# Editing an antibody Fv against a Niveibacterium thioesterase

The starting design is an antibody Fv set against loops, strands and a helix of a Niveibacterium thioesterase, whose sequence here may be a single domain. All structures and binding outcomes come from a prediction model, and none is measured experimentally.

Target sequence: MSQAFSGEAAWLLDQVESALGALRAAVAPDCLRLGDAQIQIERSLPRGGDVEHHWTISESGRAGLRVAAYLAERNDPRPAVRISLTYVISDPLSGKPSLLDAERLARLNSLRA

Starting design: VH: QVQLVQSGAELKKPGSSVKVSCKASGYTFTDHYMNWVKQAPGQGLEWIGRIDPDDGETHYNQDFKDKATLTVDKSTNTAYMELSSLRSEDTAVYYCARETYFGIEDWGQGTLVTVSS VL: DIQMTQSPSTLSASVGDRVTITCKASENIYNQLSWYQQKPGKAPKLLIYGADNLQTGVPSRFSGSGSGTDFTLTISSLQPDDFATYYCGQGLGDTWTFGQGTKVEVK

Structure prediction before any mutation:
Amino acid sequence: MSQAFSGEAAWLLDQVESALGALRAAVAPDCLRLGDAQIQIERSLPRGGDVEHHWTISESGRAGLRVAAYLAERNDPRPAVRISLTYVISDPLSGKPSLLDAERLARLNSLRA
Amino acid sequence: QVQLVQSGAELKKPGSSVKVSCKASGYTFTDHYMNWVKQAPGQGLEWIGRIDPDDGETHYNQDFKDKATLTVDKSTNTAYMELSSLRSEDTAVYYCARETYFGIEDWGQGTLVTVSS
Amino acid sequence: DIQMTQSPSTLSASVGDRVTITCKASENIYNQLSWYQQKPGKAPKLLIYGADNLQTGVPSRFSGSGSGTDFTLTISSLQPDDFATYYCGQGLGDTWTFGQGTKVEVK
């Protein structure tokens, strides 16, 4: 069951994607289109509990971004779930991949850990 | 298993033209730019240009804009580079190279074009 | 255009040596730097992208570092298969440019 999207997997992705406001702002007016996601669950997270989100830009290419993220409980900072996301930066009008220019690379660079 | 298979070696006379093909497989041809790169004997890599297979849009190295013409055939997943008005300095191995969203990643095996007087 | 300058042009090394190759960009390219390996008669092969990300299937003895204008490829313990020519390359903007190459040869 290597690629089954359970309700848990969908919920975990939603937790990370909801925290990416700064990333979406950095690539504006273009959009982020999810191309790939990998989820490693080391322990369960309570639904409805306090979950902390931690993410960084792990790679930036000419039209691609990778995000390394983890989720943890508020009272236990050890990563419970690790998530790797690959995005294509897309022009919302044409739907085509949009090449990062120097200005957007500078904005993205200010977000890197 | 991305593969880029180029056409065979060419022996040409000065003033003629040549069309090199690059057949792609193992990925969605229209999703990624195709680049062309020149390597003259004993020399380094020189970028010629790129083509977007989705709409045919091209960008060229200024040094090659009057030398090279890039096209694609989406029905056969094949990219082409035509070199015109061949001269001895055009003797080189020519590569097609697929660009992912993170850069140039996959290369064809190369096509030797020899221009002899 | 952004110029890429590699050093050294030629490097003599023995199996087991630590090898370091440098690449300088004429302007800030952030982390948009790739490293390629080429053996005689063969196409270039991607080793590292994004300055420090190892391509799938590349041995862990290869590593990359740097950002901005100064970049380094390191081979921690040179193996017989590593004698080759190495190129850096970048594609920021509309064009690609490559360094002139570094030949790593036995000695």

Numbering runs sequentially along each chain, without an antibody numbering scheme. In CDR-H3, heavy Y101 forms backbone hydrogen bonds with target R62, A63 and G64, while heavy F102 lies against target E59 and its neighbours. Heavy E99 pairs with target R62, and heavy D52 and D55 with target K96. Light Y30 rests on the helix at target L105, A106 and N109. Each variant is built from the incumbent, the best design so far, and compared with it.

## Variant 1

The light chain takes Y to F at position 30 and G to Q at position 91. Predicted binding is far weaker. Light Y30 had covered the helix and light G91 had hydrogen-bonded to target R62, but the variant has no reliable placement from which to diagnose the loss.

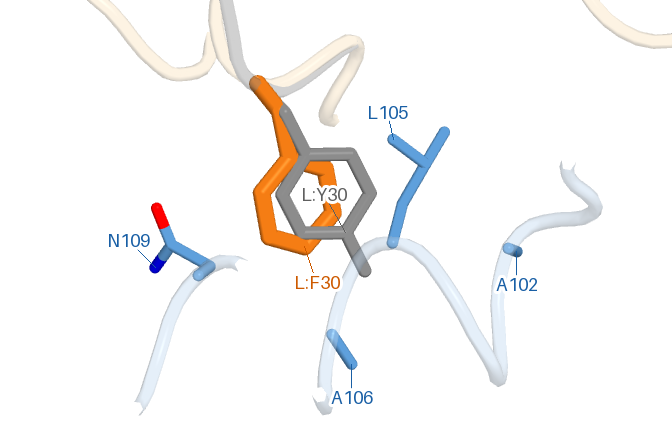
Light Y to F at position 30, overlaid on the earlier pose near target A102, L105, A106 and N109, with the old side chain gray, the new orange and the target blue. Dashes in these pictures mark polar contacts in a single prediction; the text follows the consensus of the predictions, so the two can differ.

## Variant 2

Heavy F to G at position 102, with light Y to F at position 30 and N to V at position 31, is predicted to destabilize the complex greatly. No dependable pose emerges. Glycine removes a broadly packed ring, and valine cannot reproduce the side-chain hydrogen bonding of light N31, which meets target S60; either could matter.

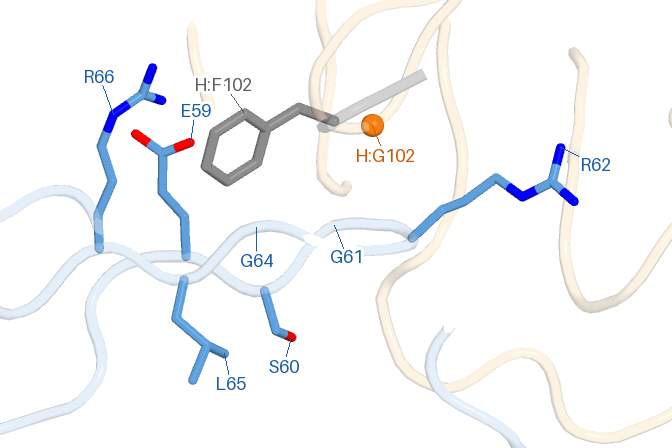
Heavy F to G at position 102, overlaid on the earlier pose beside target E59, G64 and R66.

## Variant 3

The edits are heavy F to Q at position 102, and light L to V at position 92 and G to L at position 93. By the model, binding is much less likely. The pose is uncertain. Polar glutamine may replace the ring poorly, and leucine may crowd the spot where light G93 bonds to target R62.

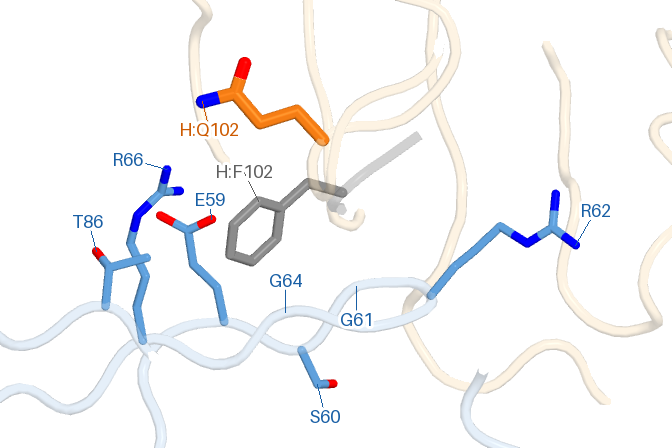
Heavy F to Q at position 102, overlaid on the earlier pose beside target E59, R66 and T86.

## Variant 4

Heavy H to Q at position 32 joins light Y to F at position 30 and G to Q at position 91. This is a better predicted binder and becomes the incumbent. Light F30 keeps the helix contacts and adds target A102, a small nonpolar residue suited to a plain ring. Light Q91 retains the backbone bond to target R62 and also packs against it. Only the heavy edit distinguishes this from variant 1, yet that position makes no lasting target contact, so the contacts leave the reversal unexplained.

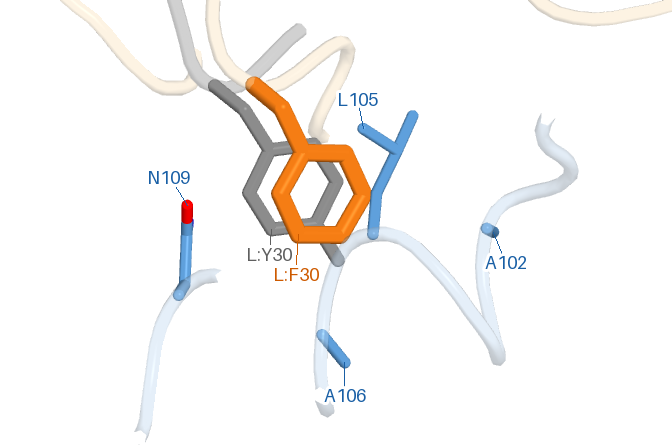
Light Y to F at position 30, beside target A102, L105, A106 and N109.

## Variant 5

Three heavy edits, T to D at position 100, Y to L at position 101 and F to Q at position 102, are predicted to weaken binding sharply. The model cannot place the variant confidently. Both CDR-H3 rings are gone, plausibly costing their packing, including that of heavy Y101 on target V88 and P97.

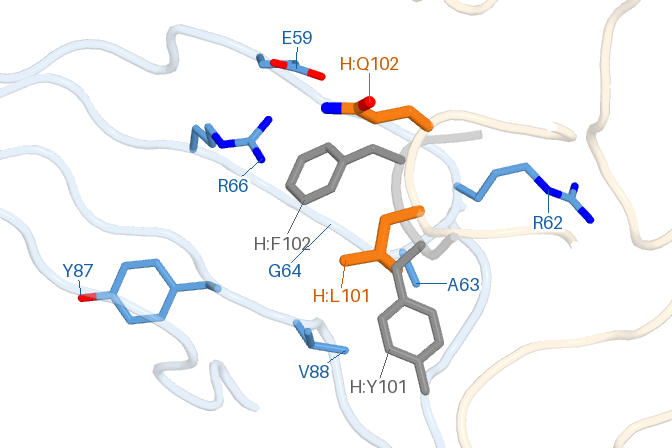
Heavy Y to L at position 101 and F to Q at position 102, overlaid on the earlier pose near target E59, A63 and V88.

## Variant 6

With light F to Y at position 30 and Q to A at position 91, the Fv is predicted to bind more weakly. The restored tyrosine loses target A102, and light N31 loses its bond to the target S60 backbone. Alanine still engages target R62, which hints that the ring matters, though neither edit is isolated.

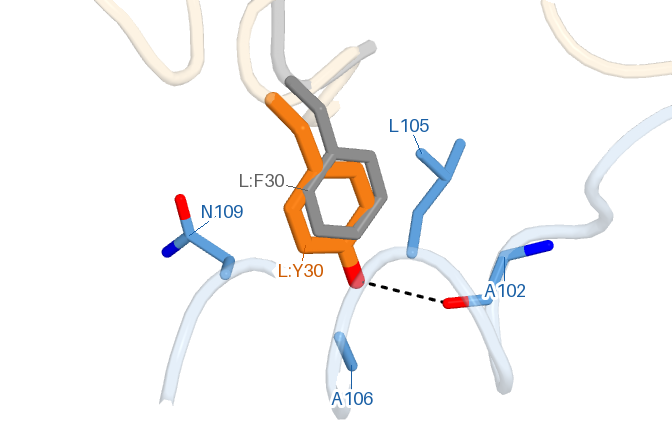
Light F to Y at position 30, beside target A102, L105 and N109.

## Variant 7

Heavy F to S at position 102, with light Q to L at position 32 and N to R at position 53, gives a much poorer predicted binder. No trustworthy pose results. Serine is probably too small to replace the ring, and leucine lacks the amide of light Q32, which bonds to the target G61 backbone. Any attraction between the arginine and target E59 cannot be assessed.

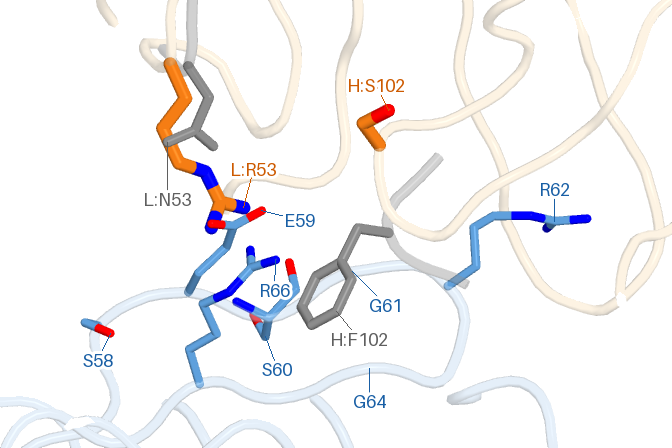
Heavy F to S at position 102 and light N to R at position 53, overlaid on the earlier pose near target E59 and R66.

## Variant 8

Heavy I to S at position 104 and light I to V at position 29 are predicted to stabilize the complex, and both are carried forward. Neither position steadily touches the target, before or after. Heavy Y33 gains a hydrogen bond to the target P97 backbone and light L92 packs against target A102, suggesting an indirect adjustment of the loops.

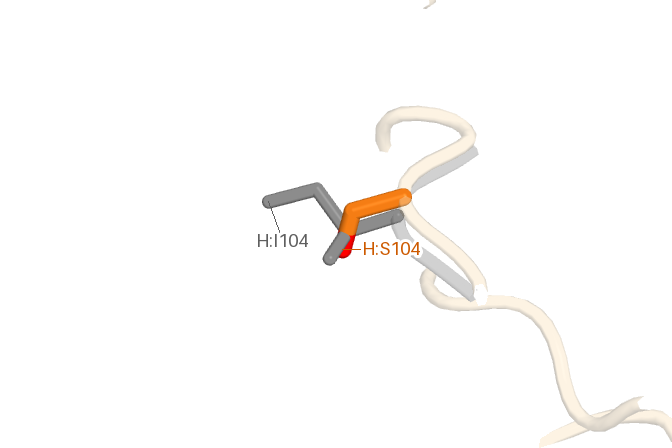
Heavy I to S at position 104, with no target residue near enough to draw.

## Variant 9

This variant has heavy E to V at position 57, and light Q to R at position 32 and N to D at position 53. It is predicted to bind far more weakly. Valine forfeits the incumbent's salt bridge from heavy E57 to target K96, although heavy D54 forms another. Light R32 keeps the bond to target G61, but light D53 brings a likely repulsive negative charge beside target E59.

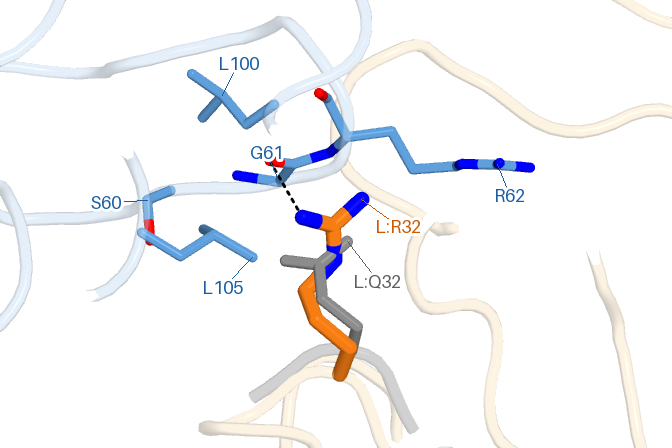
Light Q to R at position 32, beside target G61, R62 and L105.

## Variant 10

Heavy Y to T at position 101 and light G to D at position 93 make binding much less likely, by the model. Threonine preserves the backbone bonds but no longer reaches target V88 or P97, and light D93 loses the bond to target R62. Backbone pairing alone appears insufficient.

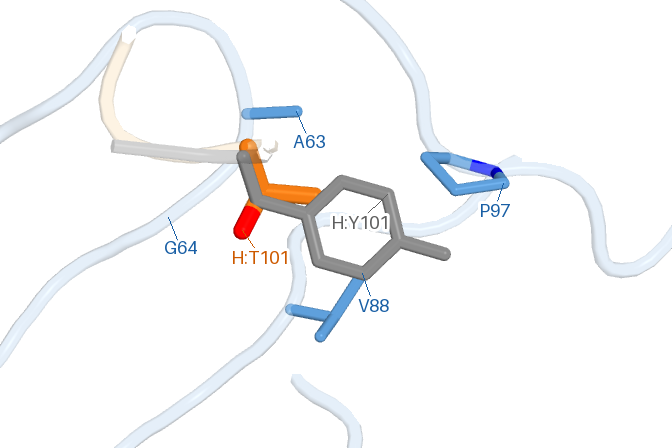
Heavy Y to T at position 101, beside target A63, V88 and P97.

## Variant 11

Heavy F to G at position 102 and light L to F at position 92 are predicted to destabilize the complex severely. Light L92 had rested on target A102, but the larger ring's fit is unknown because the pose is unresolved. As in variant 2, the missing heavy-chain ring is a likely cause.

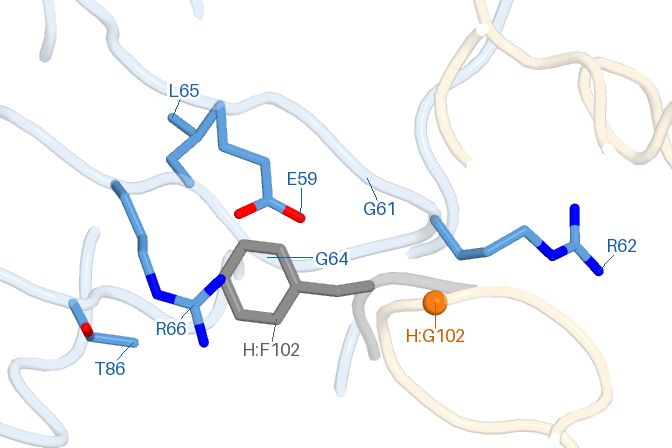
Heavy F to G at position 102, overlaid on the earlier pose beside target E59, L65 and T86.

## Variant 12

The light chain takes L to F at position 33, N to I at position 53 and T to S at position 95. The edits are predicted to strengthen binding, giving a new incumbent. Light I53 packs against target E59, which the asparagine only grazed, perhaps by covering the glutamate's hydrocarbon stem. The other positions make no persistent target contact but may contribute indirectly.

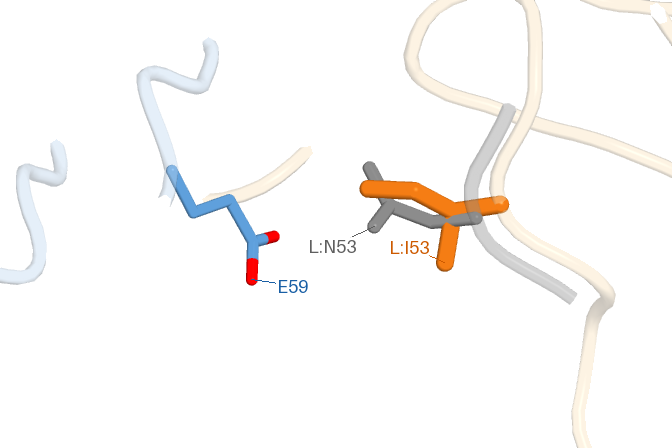
Light N to I at position 53, beside target E59.

## Variant 13

Heavy R to M at position 50 and Y to E at position 101, with light G to S at position 93, yield a poorer predicted binder. Methionine removes a positive charge near target R62, and serine keeps the backbone bond to that residue. Heavy E101, however, loses target P97 and puts a charge against nonpolar target V88, which may outweigh any relief.

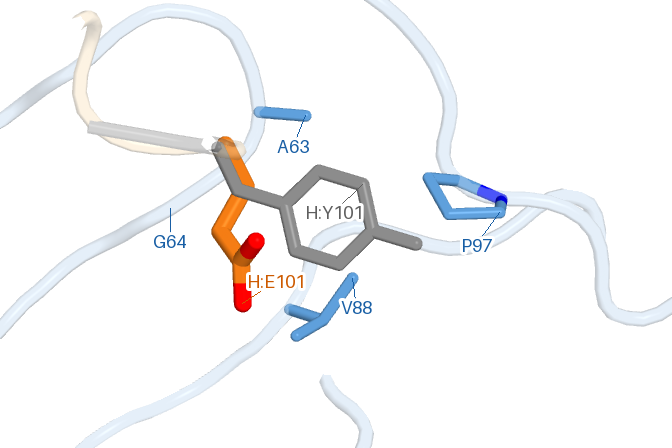
Heavy Y to E at position 101, beside target A63, V88 and P97.

## Variant 14

Here heavy D to E at position 52 and G to Q at position 103 accompany light G to W at position 93. Predicted binding weakens greatly. Heavy E52 keeps the bridge to target K96, heavy Q103 engages target R62, and light W93 reaches target L100, D101 and A102. Yet light Q32 loses its bond to target G61 and light Q91 its packing on target R62, so the added bulk may displace better contacts.

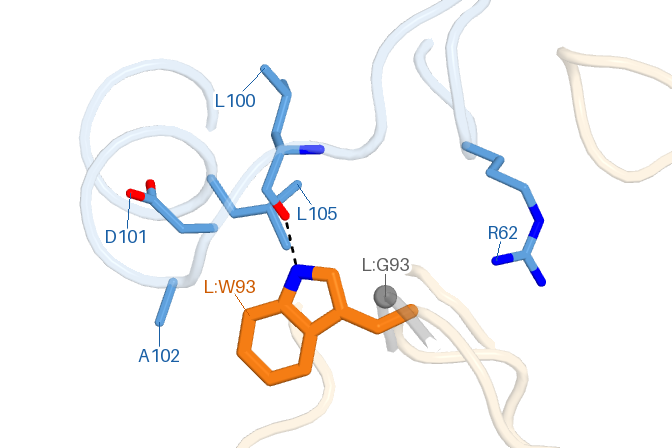
Light G to W at position 93, beside target R62, L100, D101 and A102.

## Variant 15

Heavy E to Y at position 57, with light Q to M at position 32 and G to I at position 93, is predicted to bind much more weakly. Tyrosine gives up the bridge to target K96, and methionine packs on target G61 without hydrogen-bonding to it. Light I93 keeps its backbone bond. The lost polar interactions plausibly contribute.

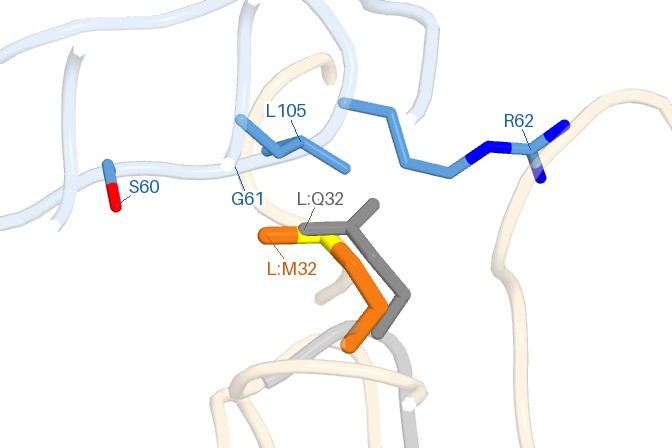
Light Q to M at position 32, beside target G61, R62 and L105.

## Variant 16

Heavy D to E at position 52 and F to L at position 102, with light L to F at position 92, leave predicted binding about unchanged, and the incumbent stays. Heavy L102 preserves the ring's packing except on target R66, suggesting that a large aliphatic side chain can serve. Light F92 extends to target D101 and L105, while heavy E52 loses the bridge to target K96. Gains and losses may cancel.

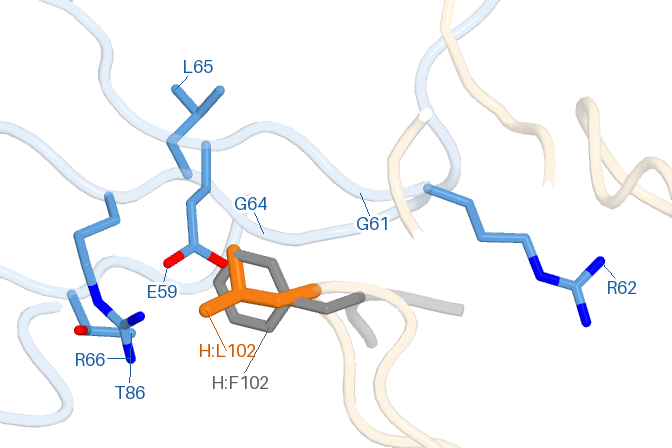
Heavy F to L at position 102, beside target E59, G64, L65 and T86.

## Variant 17

The edits are heavy Y to Q at position 101 and F to A at position 102, and light L to I at position 92. The result is a far poorer predicted binder. Both heavy positions leave the target and the Fv shifts pose, moving light I92 from target A102 to P97, S98 and L99. The rings seem to have anchored the earlier arrangement.

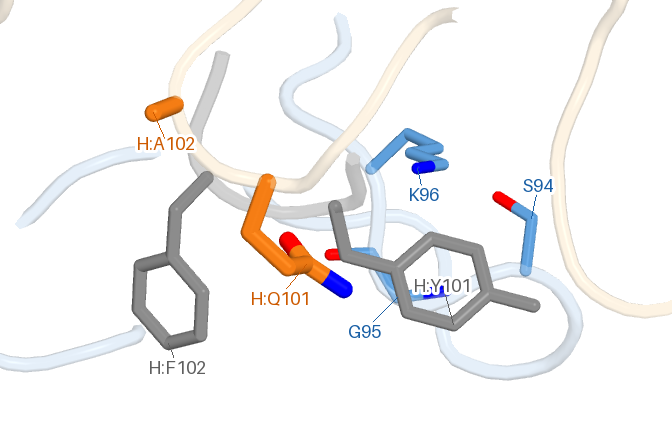
Heavy Y to Q at position 101 and F to A at position 102, with the old binder overlaid on the new pose near target S94, G95 and K96.

## The resulting design

Variant 12 is the best overall, carrying the edits of variants 4, 8 and 12. It is a far better predicted binder than the start, with a confidently modelled interface.

Final design: VH: QVQLVQSGAELKKPGSSVKVSCKASGYTFTDQYMNWVKQAPGQGLEWIGRIDPDDGETHYNQDFKDKATLTVDKSTNTAYMELSSLRSEDTAVYYCARETYFGSEDWGQGTLVTVSS VL: DIQMTQSPSTLSASVGDRVTITCKASENVFNQFSWYQQKPGKAPKLLIYGADILQTGVPSRFSGSGSGTDFTLTISSLQPDDFATYYCGQQLGDSWTFGQGTKVEVK

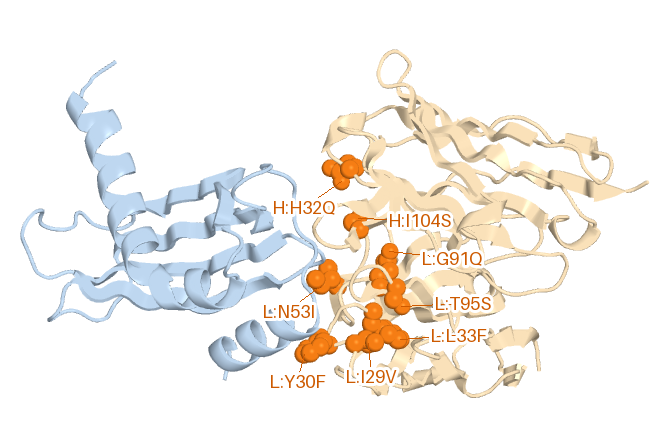
The final complex, with the target pale blue, the binder pale orange and side chains that differ from the start as orange spheres.

## What this target wants

Because every variant combines edits, single-position preferences are inferences. The predictions favor a CDR-H3 anchor: tyrosine at heavy 101, pairing with the target R62–G64 backbone while covering target V88 and P97, and a large hydrophobe at heavy 102, phenylalanine or possibly leucine. They favor acids at heavy 52, 55 and 57 around target K96, and at heavy 99 opposite target R62.

In the light chain, the favored arrangement has phenylalanine at 30 on the target helix, hydrogen-bonding amides at 31 and 32, isoleucine at 53 against target E59, glutamine at 91 against target R62, a hydrophobe at 92 and glycine at 93. Residues without target contacts can also shift the prediction. The model disfavors variants with small or polar residues at heavy 102, no ring at heavy 101, no acid at heavy 57, an acid at light 53, or bulk at light 93.